# Designing an antibody against an AlpA family phage regulatory protein

A tryptophan on one of the target's helices offers a binder two kinds of chemistry: a broad aromatic ring to lie against and a ring NH that can donate a hydrogen bond. The target was an AlpA family phage regulatory protein from Rhodobacterales, and the binder was an antibody Fv, the paired variable domains of a heavy and a light chain. All structures and effects on binding described here were computed, not measured.

Target sequence: MPEHYLADVQPAARYGVHRSTPWRWTKTDPTFPQPIILSPGCTRWKLSDIEAWEEQKAAPVGRETALRSSR

Starting design: VH: EVQLQQSGAELVKPGASVKLSCTASGFSVTNYVIHWVKQRPEQGLEWIGRIYSGKDDIKYDPKFQGKATITADTSSNSAYLQLSSLTSEDTAVYYCSRFLLMIGLDYWGQGTLVTVSA VL: DIQMTQSPSSLSASLGGKVTITCKASQDLDNEVAWYQHKPGKGPRLLIHYASTLQPGIPSRFSGSGSGRDYSFSISNLEPEDIATYYCLQYYTDLTFGGGTKLEIK

Co-folded model of the target and the binder:
């Protein structure tokens, strides 16, 4: 499958957070995927990196359930 | 199933060093950020710092820079807190905890009491 | 450097009653606030995350609310097991705990 590149609103919607939040997480949480500069003014997250990050998290707590429900 | 098991209580003299351990089960320490938290007697909780051993990424609260050293060992699935040049101010219970984005500190160790006494 | 001001520092309430604890932040936190119960000899227990989301296995008599800088935590139908110290935590940038609230039940 071709790679999908996500603008900030897409991971924000995925997790139910403000669009600025994924940018902050790249600076505050070393586990969160870094975006890629595709061109000047065009910085995106690889969907495959987001999915790999989610797979790393084996959490028995309800946050994963909340993420799925927020789609 | 997720557990953080901490090492036993320590009675140490001023000026010495101590190394506390935090062993994870039910998850790999390399996939999560591990935080250390201090609680002095009759006082609140105070953040010391954290490690993400998957990238060897470590950060300290400025108050603990030079006092605390946080490390991890992936082969034993453990994180460590070393405290140097101990004084009475270091007498406290020390906790390790796992961090998960969106959730915060979801699982905690039972705490290790360090007593610094002349 | 984010400050968390937790009020009150102590509470005394009757069994079956309701209490409310507040935390005020020095900046907007985008709901990245958690609430913990802490009993002596044990590690803290996560009750509420993301301001209002109840952790699995936590009774629904615990609740959280708020946004921006102002967050609240409530316990209804107080039971003897609720005797503990309660803390808010901001995890927006680094970690800051509130000063704690000691709850006693008459």
């Amino acid at each position: 499958m071709p790679e999908h590149y996500l603008a900030d609103v897409q991971p924000a919607a995925r997790y139910g957070v403000h669009r600025s939040t994924p940018w902050r997480w790249t600076k505050t949480d070393p586990t969160f995927p870094q975006p890629i500069i595709l061109s000047p003014g065009c910085t995106r997250w690889k969907l495959s990196d987001i999915e790999a990050w989610e797979e790393q998290k084996a959490a028995p707590v309800g946050r994963e359930t909340a993420l799925r429900s927020s789609r | 199933e997720v557990q953080l098991q901490q090492s036993g209580a320590e009675l140490v003299k001023p000026g010495a060093s101590v190394k506390l351990s935090c062993t994870a089960s039910g998850f790999s320490v390399t996939n999560y950020v591990i935080h250390w938290v201090k609680q002095r007697p009759e006082q609140g909780l105070e953040w010391i710092g954290r490690i993400y051993s998957g990238k060897d990424d470590i950060k300290y609260d400025p108050k603990f820079q030079g006092k605390a050293t946080i490390t991890a060992d992936t082969s034993s699935n453990s994180a460590y807190l070393q405290l140097s040049s101990l004084t009475s101010e270091d007498t406290a219970v020390y906790y390790c905890s796992r961090f998960l984005l969106m959730i915060g500190l979801d699982y905690w160790g039972q705490g290790t009491l360090v007593t610094v006494s002349a | 450097d984010i400050q968390m001001t937790q009020s009150p520092s102590s509470l005394s309430a009757s069994l079956g009653g309701k209490v409310t604890i507040t935390c005020k932040a020095s900046q907007d936190l985008d709901n990245e606030v958690a609430w913990y119960q802490h009993k002596p000899g044990k590690g803290p227990r996560l009750l509420i995350h993301y301001a209002s989301t109840l952790q699995p296995g936590i009774p629904s008599r615990f609740s959280g609310s708020g946004s921006g800088r102002d967050y609240s935590f409530s316990i209804s139908n107080l039971e003897p097991e609720d005797i503990a110290t309660y803390y808010c935590l901001q995890y927006y940038t680094d970690l800051t705990f509130g000063g704690g609230t000691k709850l006693e039940i008459k």

Residues are numbered sequentially along each chain, not by an antibody convention. In the starting model that tryptophan, target Trp25, touched heavy-chain Leu101 and Met102 and made a hydrogen bond with light-chain Glu32, which also formed a salt bridge with target Arg24. Other heavy-chain residues gathered around target Pro30 and along target Gln56 and Lys57. Each round altered the parent, meaning the best design so far, and was judged against it.

## Round 1: heavy-chain L101E

Heavy-chain Leu101, in CDR-H3, lay against target Trp25, Asp29, Phe32 and Trp53. When it was replaced with glutamate, computed binding went down, and the parent was kept.

Glu101 still reached both tryptophans, but it lost target Phe32, brought its negative charge close to target Asp29, and the binding pose shifted. Repulsion between the carboxylates, along with the cost of placing a charge among aromatic rings, probably explained the loss.

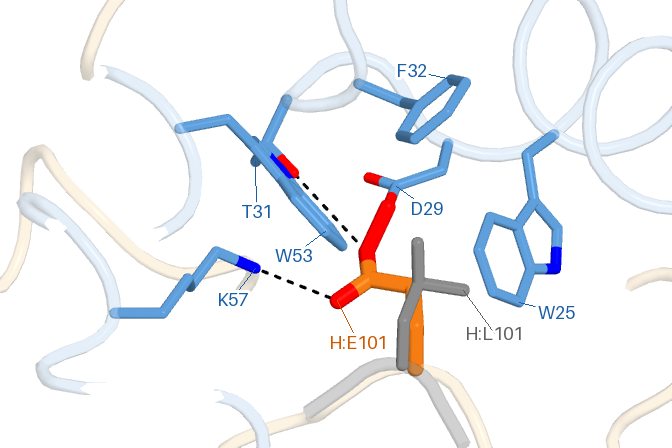
Heavy-chain L101E near target Trp25, Asp29, Phe32 and Trp53, with the old side chain in gray, the new one in orange and target residues in blue. In every panel, a dashed line is a polar contact in that particular model; the text goes by what most predictions agree on, which may be fewer bonds.

## Round 2: light-chain T53Y

Light-chain Thr53, in CDR-L2, had no consistent contact with the target. Its replacement with tyrosine was predicted to be tolerated, without benefit, and was not carried forward. The larger ring found no lasting partner either, which was presumably why it made no difference.

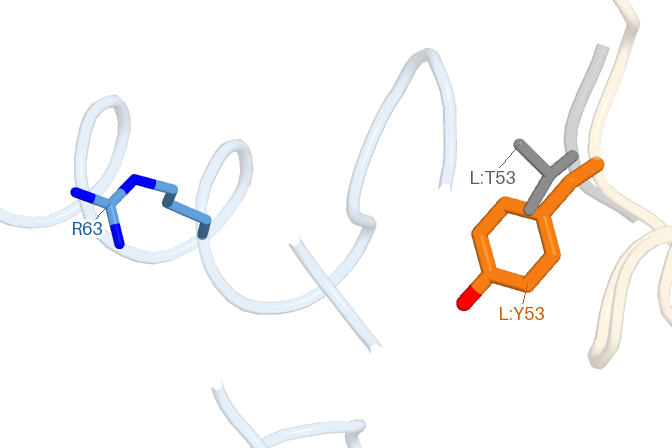
Light-chain T53Y, shown with target Arg63.

## Round 3: heavy-chain Y32F

Heavy-chain Tyr32, in CDR-H1, rested against target Lys57, and replacing it with phenylalanine removed only its hydroxyl. Computed binding went up, and this design became the parent.

The new ring remained against Lys57 while the pose shifted. Lysine has a long hydrocarbon stem beneath its charged tip, which may have suited a less polar ring. Since the partner was unchanged, however, the contacts did not establish the cause.

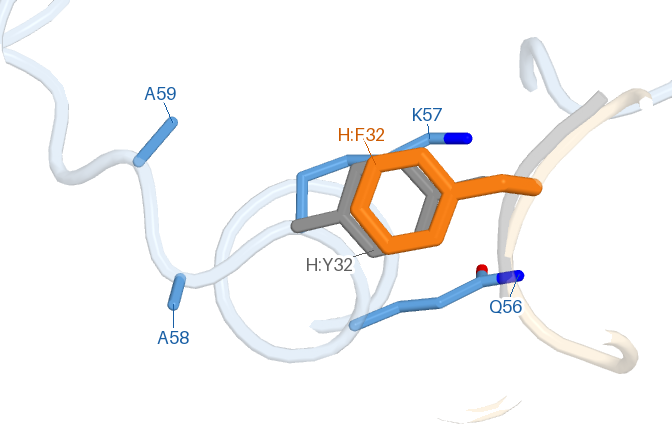
Heavy-chain Y32F beside target Gln56, Lys57, Ala58 and Ala59.

## Round 4: heavy-chain M102P

In the new parent, heavy-chain Met102 of CDR-H3 touched target Val17, Trp25 and Arg68. Proline in its place was predicted to be advantageous, and the replacement joined heavy-chain Y32F in the parent.

Pro102 kept only the contact with Trp25. Elsewhere, light-chain Tyr50 came against target Val17 and made a hydrogen bond to the backbone of target His18, while light-chain Tyr92 lost its backbone hydrogen bond to target Arg24. Proline is compact and restricts its own backbone, so it may have steadied the loop and let the light chain settle differently. A replacement can thus touch less of the target and still improve the modelled interface.

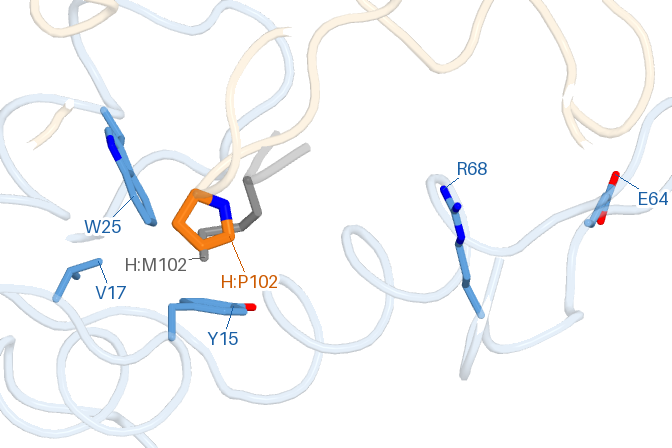
Heavy-chain M102P with target Tyr15, Val17, Trp25 and Arg68.

## Round 5: heavy-chain N31H

Heavy-chain Asn31, in CDR-H1, lay against target Gln56, hydrogen-bonded to that residue's backbone, and used its own backbone to bond with target Lys57. With histidine here, computed binding stayed about level, so the parent stood.

His31 reproduced all these interactions, although heavy-chain Tyr52 lost a hydrogen bond to Gln56. Histidine, like asparagine, can donate and accept hydrogen bonds, which probably let it fill the same role.

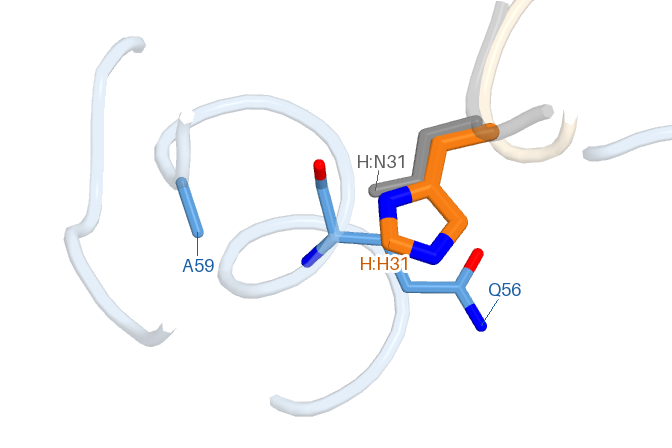
Heavy-chain N31H next to target Gln56 and Ala59.

## Round 6: heavy-chain T30R

Heavy-chain Thr30, also in CDR-H1, only grazed target Gln56. Arginine was predicted to be tolerated there but brought no gain, and it was left behind.

Arg30 held no stable contact with the target, and the hydrogen bond from heavy-chain Tyr52 to Gln56 disappeared again. Its repeated loss without a penalty suggested that this bond contributed little.

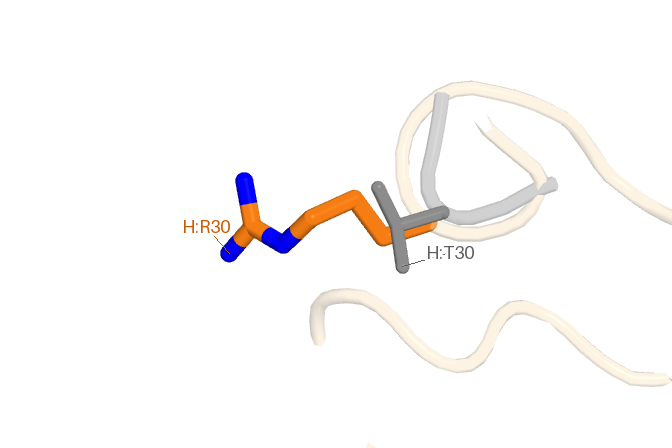
Heavy-chain T30R, with no target residue near enough to be drawn.

## Round 7: light-chain T93D

Light-chain Thr93, in CDR-L3, made glancing contact with target Thr28. Exchanging it for aspartate left computed binding essentially unchanged, and the parent was retained. Asp93 was just as marginally engaged with Thr28, so the added charge apparently had little to attract or repel.

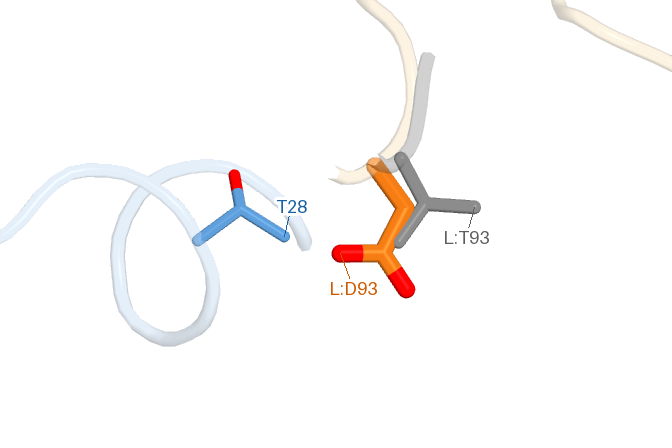
Light-chain T93D beside target Thr28.

## Round 8: heavy-chain L101F

Heavy-chain Leu101, which in this parent touched target Trp25, Asp29 and Trp53, was replaced with phenylalanine. Computed binding went down sharply, and leucine stayed.

Of those partners, Phe101 retained only Trp25. Heavy-chain Arg50 also left target Pro30, and heavy-chain Tyr52 lost its bond to target Gln56. New contacts did not compensate: heavy-chain Asn77 met target Val61, heavy-chain Pro102 met target Val17, and light-chain Asp30 hydrogen-bonded to target Thr21. The large, flat ring probably could not fit where leucine had, and so disturbed the wider interface. An aromatic patch on a target does not necessarily welcome another aromatic ring.

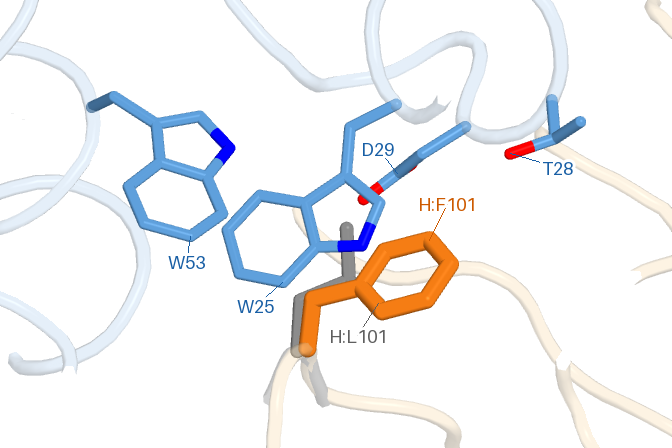
Heavy-chain L101F among target Trp25, Thr28, Asp29 and Trp53.

## Round 9: heavy-chain N31H + heavy-chain F99M + light-chain N31D

Three replacements came together. Heavy-chain Asn31, bonded to target Gln56 and Lys57, became histidine. Heavy-chain Phe99 of CDR-H3, which brushed target Asp29, became methionine. Light-chain Asn31 of CDR-L1, which had no regular target partner, became aspartate. The combination was predicted to be advantageous, and all three entered the parent.

Light-chain Asp31 now lay against target His18 and hydrogen-bonded to it. Heavy-chain His31 preserved the earlier interactions, and heavy-chain Met99 only skimmed target Asp29 and Lys57. Heavy-chain Pro102 gained contact with target Val17, while heavy-chain Tyr52 lost its bond to Gln56. A carboxylate is a good acceptor for a histidine NH, making the His18 contact a plausible contributor. Still, only N31H had been tried alone, with no clear effect, so no single replacement could be credited.

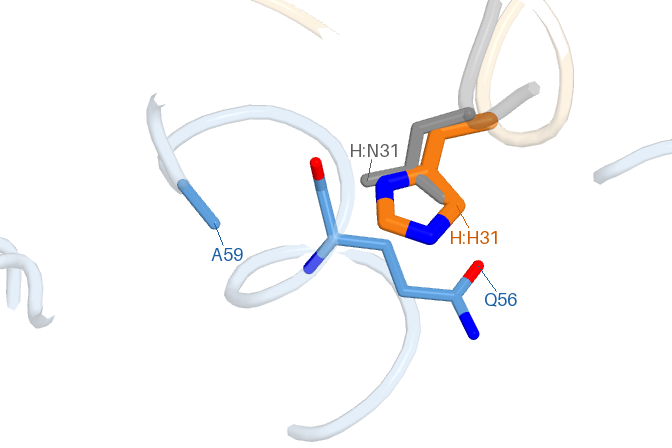
Heavy-chain N31H, shown with target Gln56 and Ala59.

## Round 10: heavy-chain L101I

Heavy-chain Leu101, still against target Trp25, Asp29 and Trp53, was changed to its isomer isoleucine. Computed binding held steady, and the parent kept leucine.

Ile101 maintained those contacts and also reached target Phe32. Taken with the glutamate and phenylalanine results, this suggested a site suited to a branched aliphatic side chain of about leucine's size, with the position of the branch mattering little.

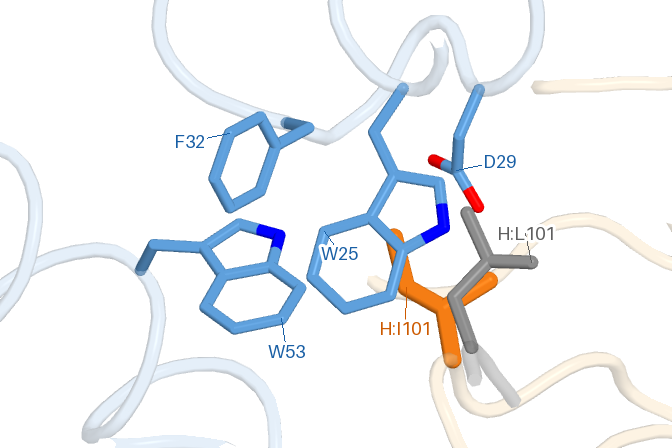
Heavy-chain L101I among target Trp25, Asp29, Phe32 and Trp53.

## Round 11: light-chain T93V

Light-chain Thr93, at the fringe of target Thr28, was replaced with valine, which is similar in shape but nonpolar. The prediction was neutral, and the parent did not change.

Val93 lightly touched target Arg24 and Thr28, and light-chain Tyr92 gained a hydrogen bond to Arg24. Polar, acidic and nonpolar residues had now fared alike at this position, probably because it lay at the rim of the interface.

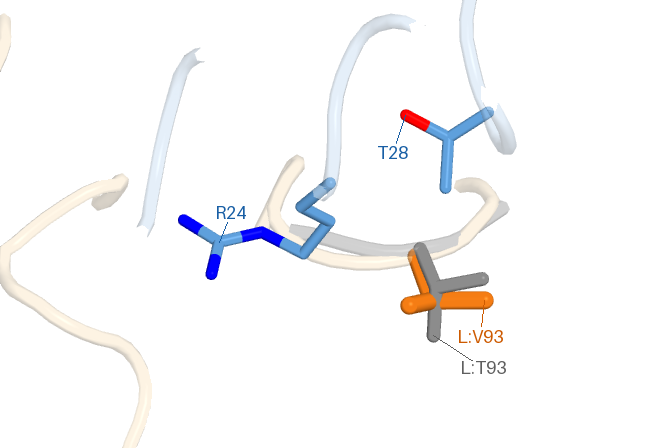
Light-chain T93V near target Arg24 and Thr28.

## Round 12: heavy-chain Y52S

Heavy-chain Tyr52, in CDR-H2, leaned on target Pro30 and Thr31. Shrinking it to serine was predicted to be tolerated, though with no gain, so tyrosine remained.

Ser52 touched only Pro30. Heavy-chain Lys55 came to rest against that proline, while heavy-chain Val33 lost contact with it. Several binder residues surrounded this target loop, and their rearrangement may have made up for the missing ring.

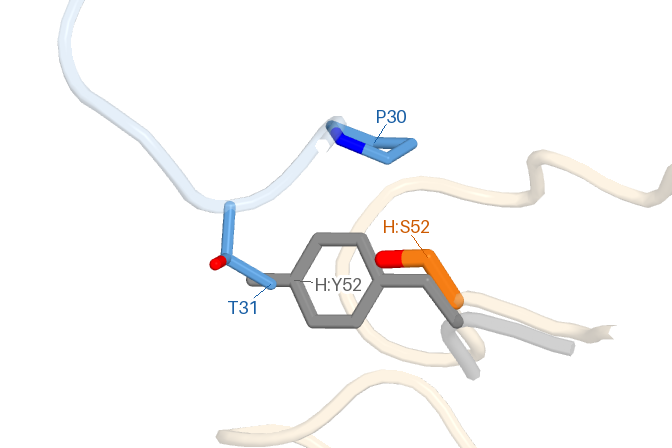
Heavy-chain Y52S beside target Pro30 and Thr31.

## Round 13: heavy-chain H31S

Heavy-chain His31 sat against target Gln56, with hydrogen bonds to its backbone and to target Lys57. Computed binding scarcely moved when serine took its place, and histidine stayed in the parent.

Ser31 still touched Gln56 and bonded to both target residues through its own backbone. Light-chain Tyr92 gained a hydrogen bond to target Arg24, and light-chain Asp31 lost its close packing with target His18. Because backbone bonds need no particular side chain, they may explain why asparagine, histidine and serine performed alike.

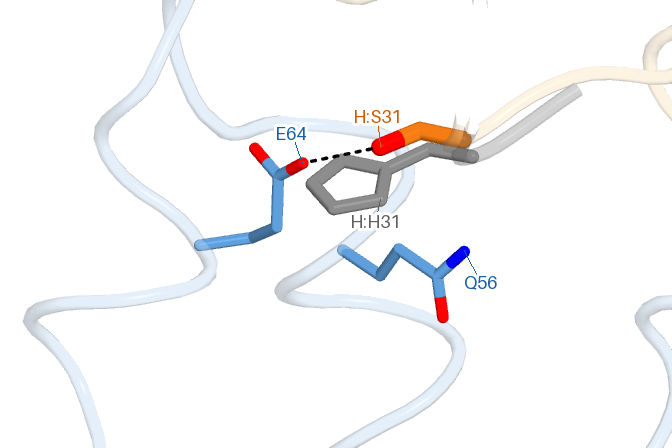
Heavy-chain H31S with target Gln56 and Glu64.

## Round 14: heavy-chain G26T + heavy-chain P102L + light-chain D30M

Heavy-chain Gly26, in faint contact with target Ala59, Pro60 and Val61, became threonine. Heavy-chain Pro102, against target Val17 and Trp25, became leucine. Light-chain Asp30, which touched target His18, hydrogen-bonded to target Ser20 and formed a salt bridge with target Arg24, became methionine. Together the replacements were predicted to be damaging, and none was kept.

Thr26 only brushed Pro60 and Val61, Leu102 kept only Trp25, and Met30 kept only His18. Light-chain Asp31 lost its hold on His18, and light-chain Tyr50 lost its bond to that residue's backbone. In return, heavy-chain Leu101 reached target Phe32 and light-chain Tyr92 regained its backbone bond to Arg24. The loss of polar contacts along the light chain was a likely cause, but removing the carboxylate could not be separated from the other two replacements.

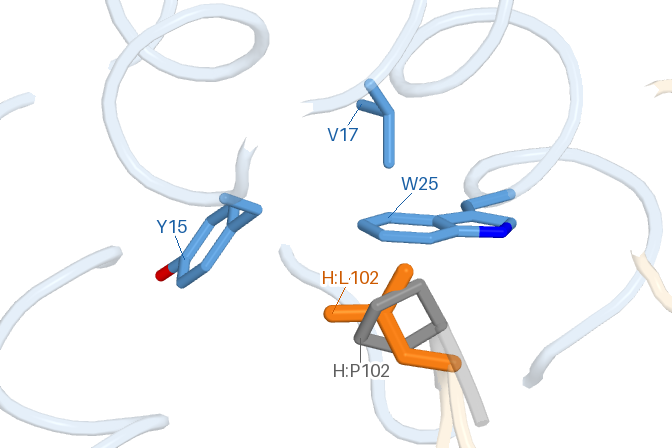
Heavy-chain P102L near target Tyr15, Val17 and Trp25.

## Round 15: heavy-chain F27L

Heavy-chain Phe27, in CDR-H1, had only marginal contact with target Ala59 and Val61. With leucine there, computed binding went down, so phenylalanine was retained.

Leu27 grazed Val61 alone, a change too small to explain the result. An aromatic residue here often supports the fold of CDR-H1, so the effect may have been indirect.

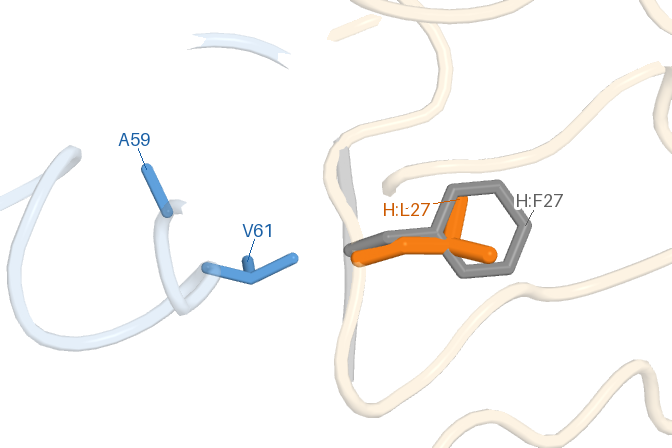
Heavy-chain F27L beside target Ala59 and Val61.

## The final design and what the target wants

The best design was the parent formed in round 9, carrying heavy-chain N31H + Y32F + F99M + M102P and light-chain N31D. Its computed binding was far better than that of the starting design, and its interface was predicted with confidence.

Final design: VH: EVQLQQSGAELVKPGASVKLSCTASGFSVTHFVIHWVKQRPEQGLEWIGRIYSGKDDIKYDPKFQGKATITADTSSNSAYLQLSSLTSEDTAVYYCSRMLLPIGLDYWGQGTLVTVSA VL: DIQMTQSPSSLSASLGGKVTITCKASQDLDDEVAWYQHKPGKGPRLLIHYASTLQPGIPSRFSGSGSGRDYSFSISNLEPEDIATYYCLQYYTDLTFGGGTKLEIK

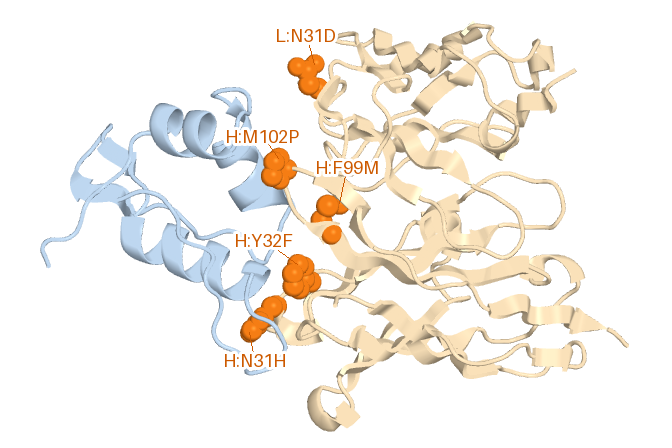
The whole final complex, with the target in pale blue, the binder in pale orange and the side chains that differ from the start as orange spheres.

The predictions favored a closely fitted, nonpolar CDR-H3 against target Trp25. That meant leucine or isoleucine at heavy-chain 101, also reaching target Asp29 and Trp53, and proline over methionine at heavy-chain 102, beside target Val17. In CDR-H1 they favored phenylalanine both at heavy-chain 32, against target Lys57, and at heavy-chain 27.

On the polar side, the favored design presented light-chain Asp30, Asp31 and Glu32 to target His18, Ser20, Arg24 and Trp25, with light-chain Tyr50 on target Val17 and His18, although none of these was varied alone. Heavy-chain 30, 31 and 52 and light-chain 53 and 93 accepted the replacements tried with little predicted effect.

The predictions argued against an acidic or bulky aromatic residue at heavy-chain 101 and against leucine at heavy-chain 27. Less certainly, they also argued against combinations that strip away the light chain's polar contacts.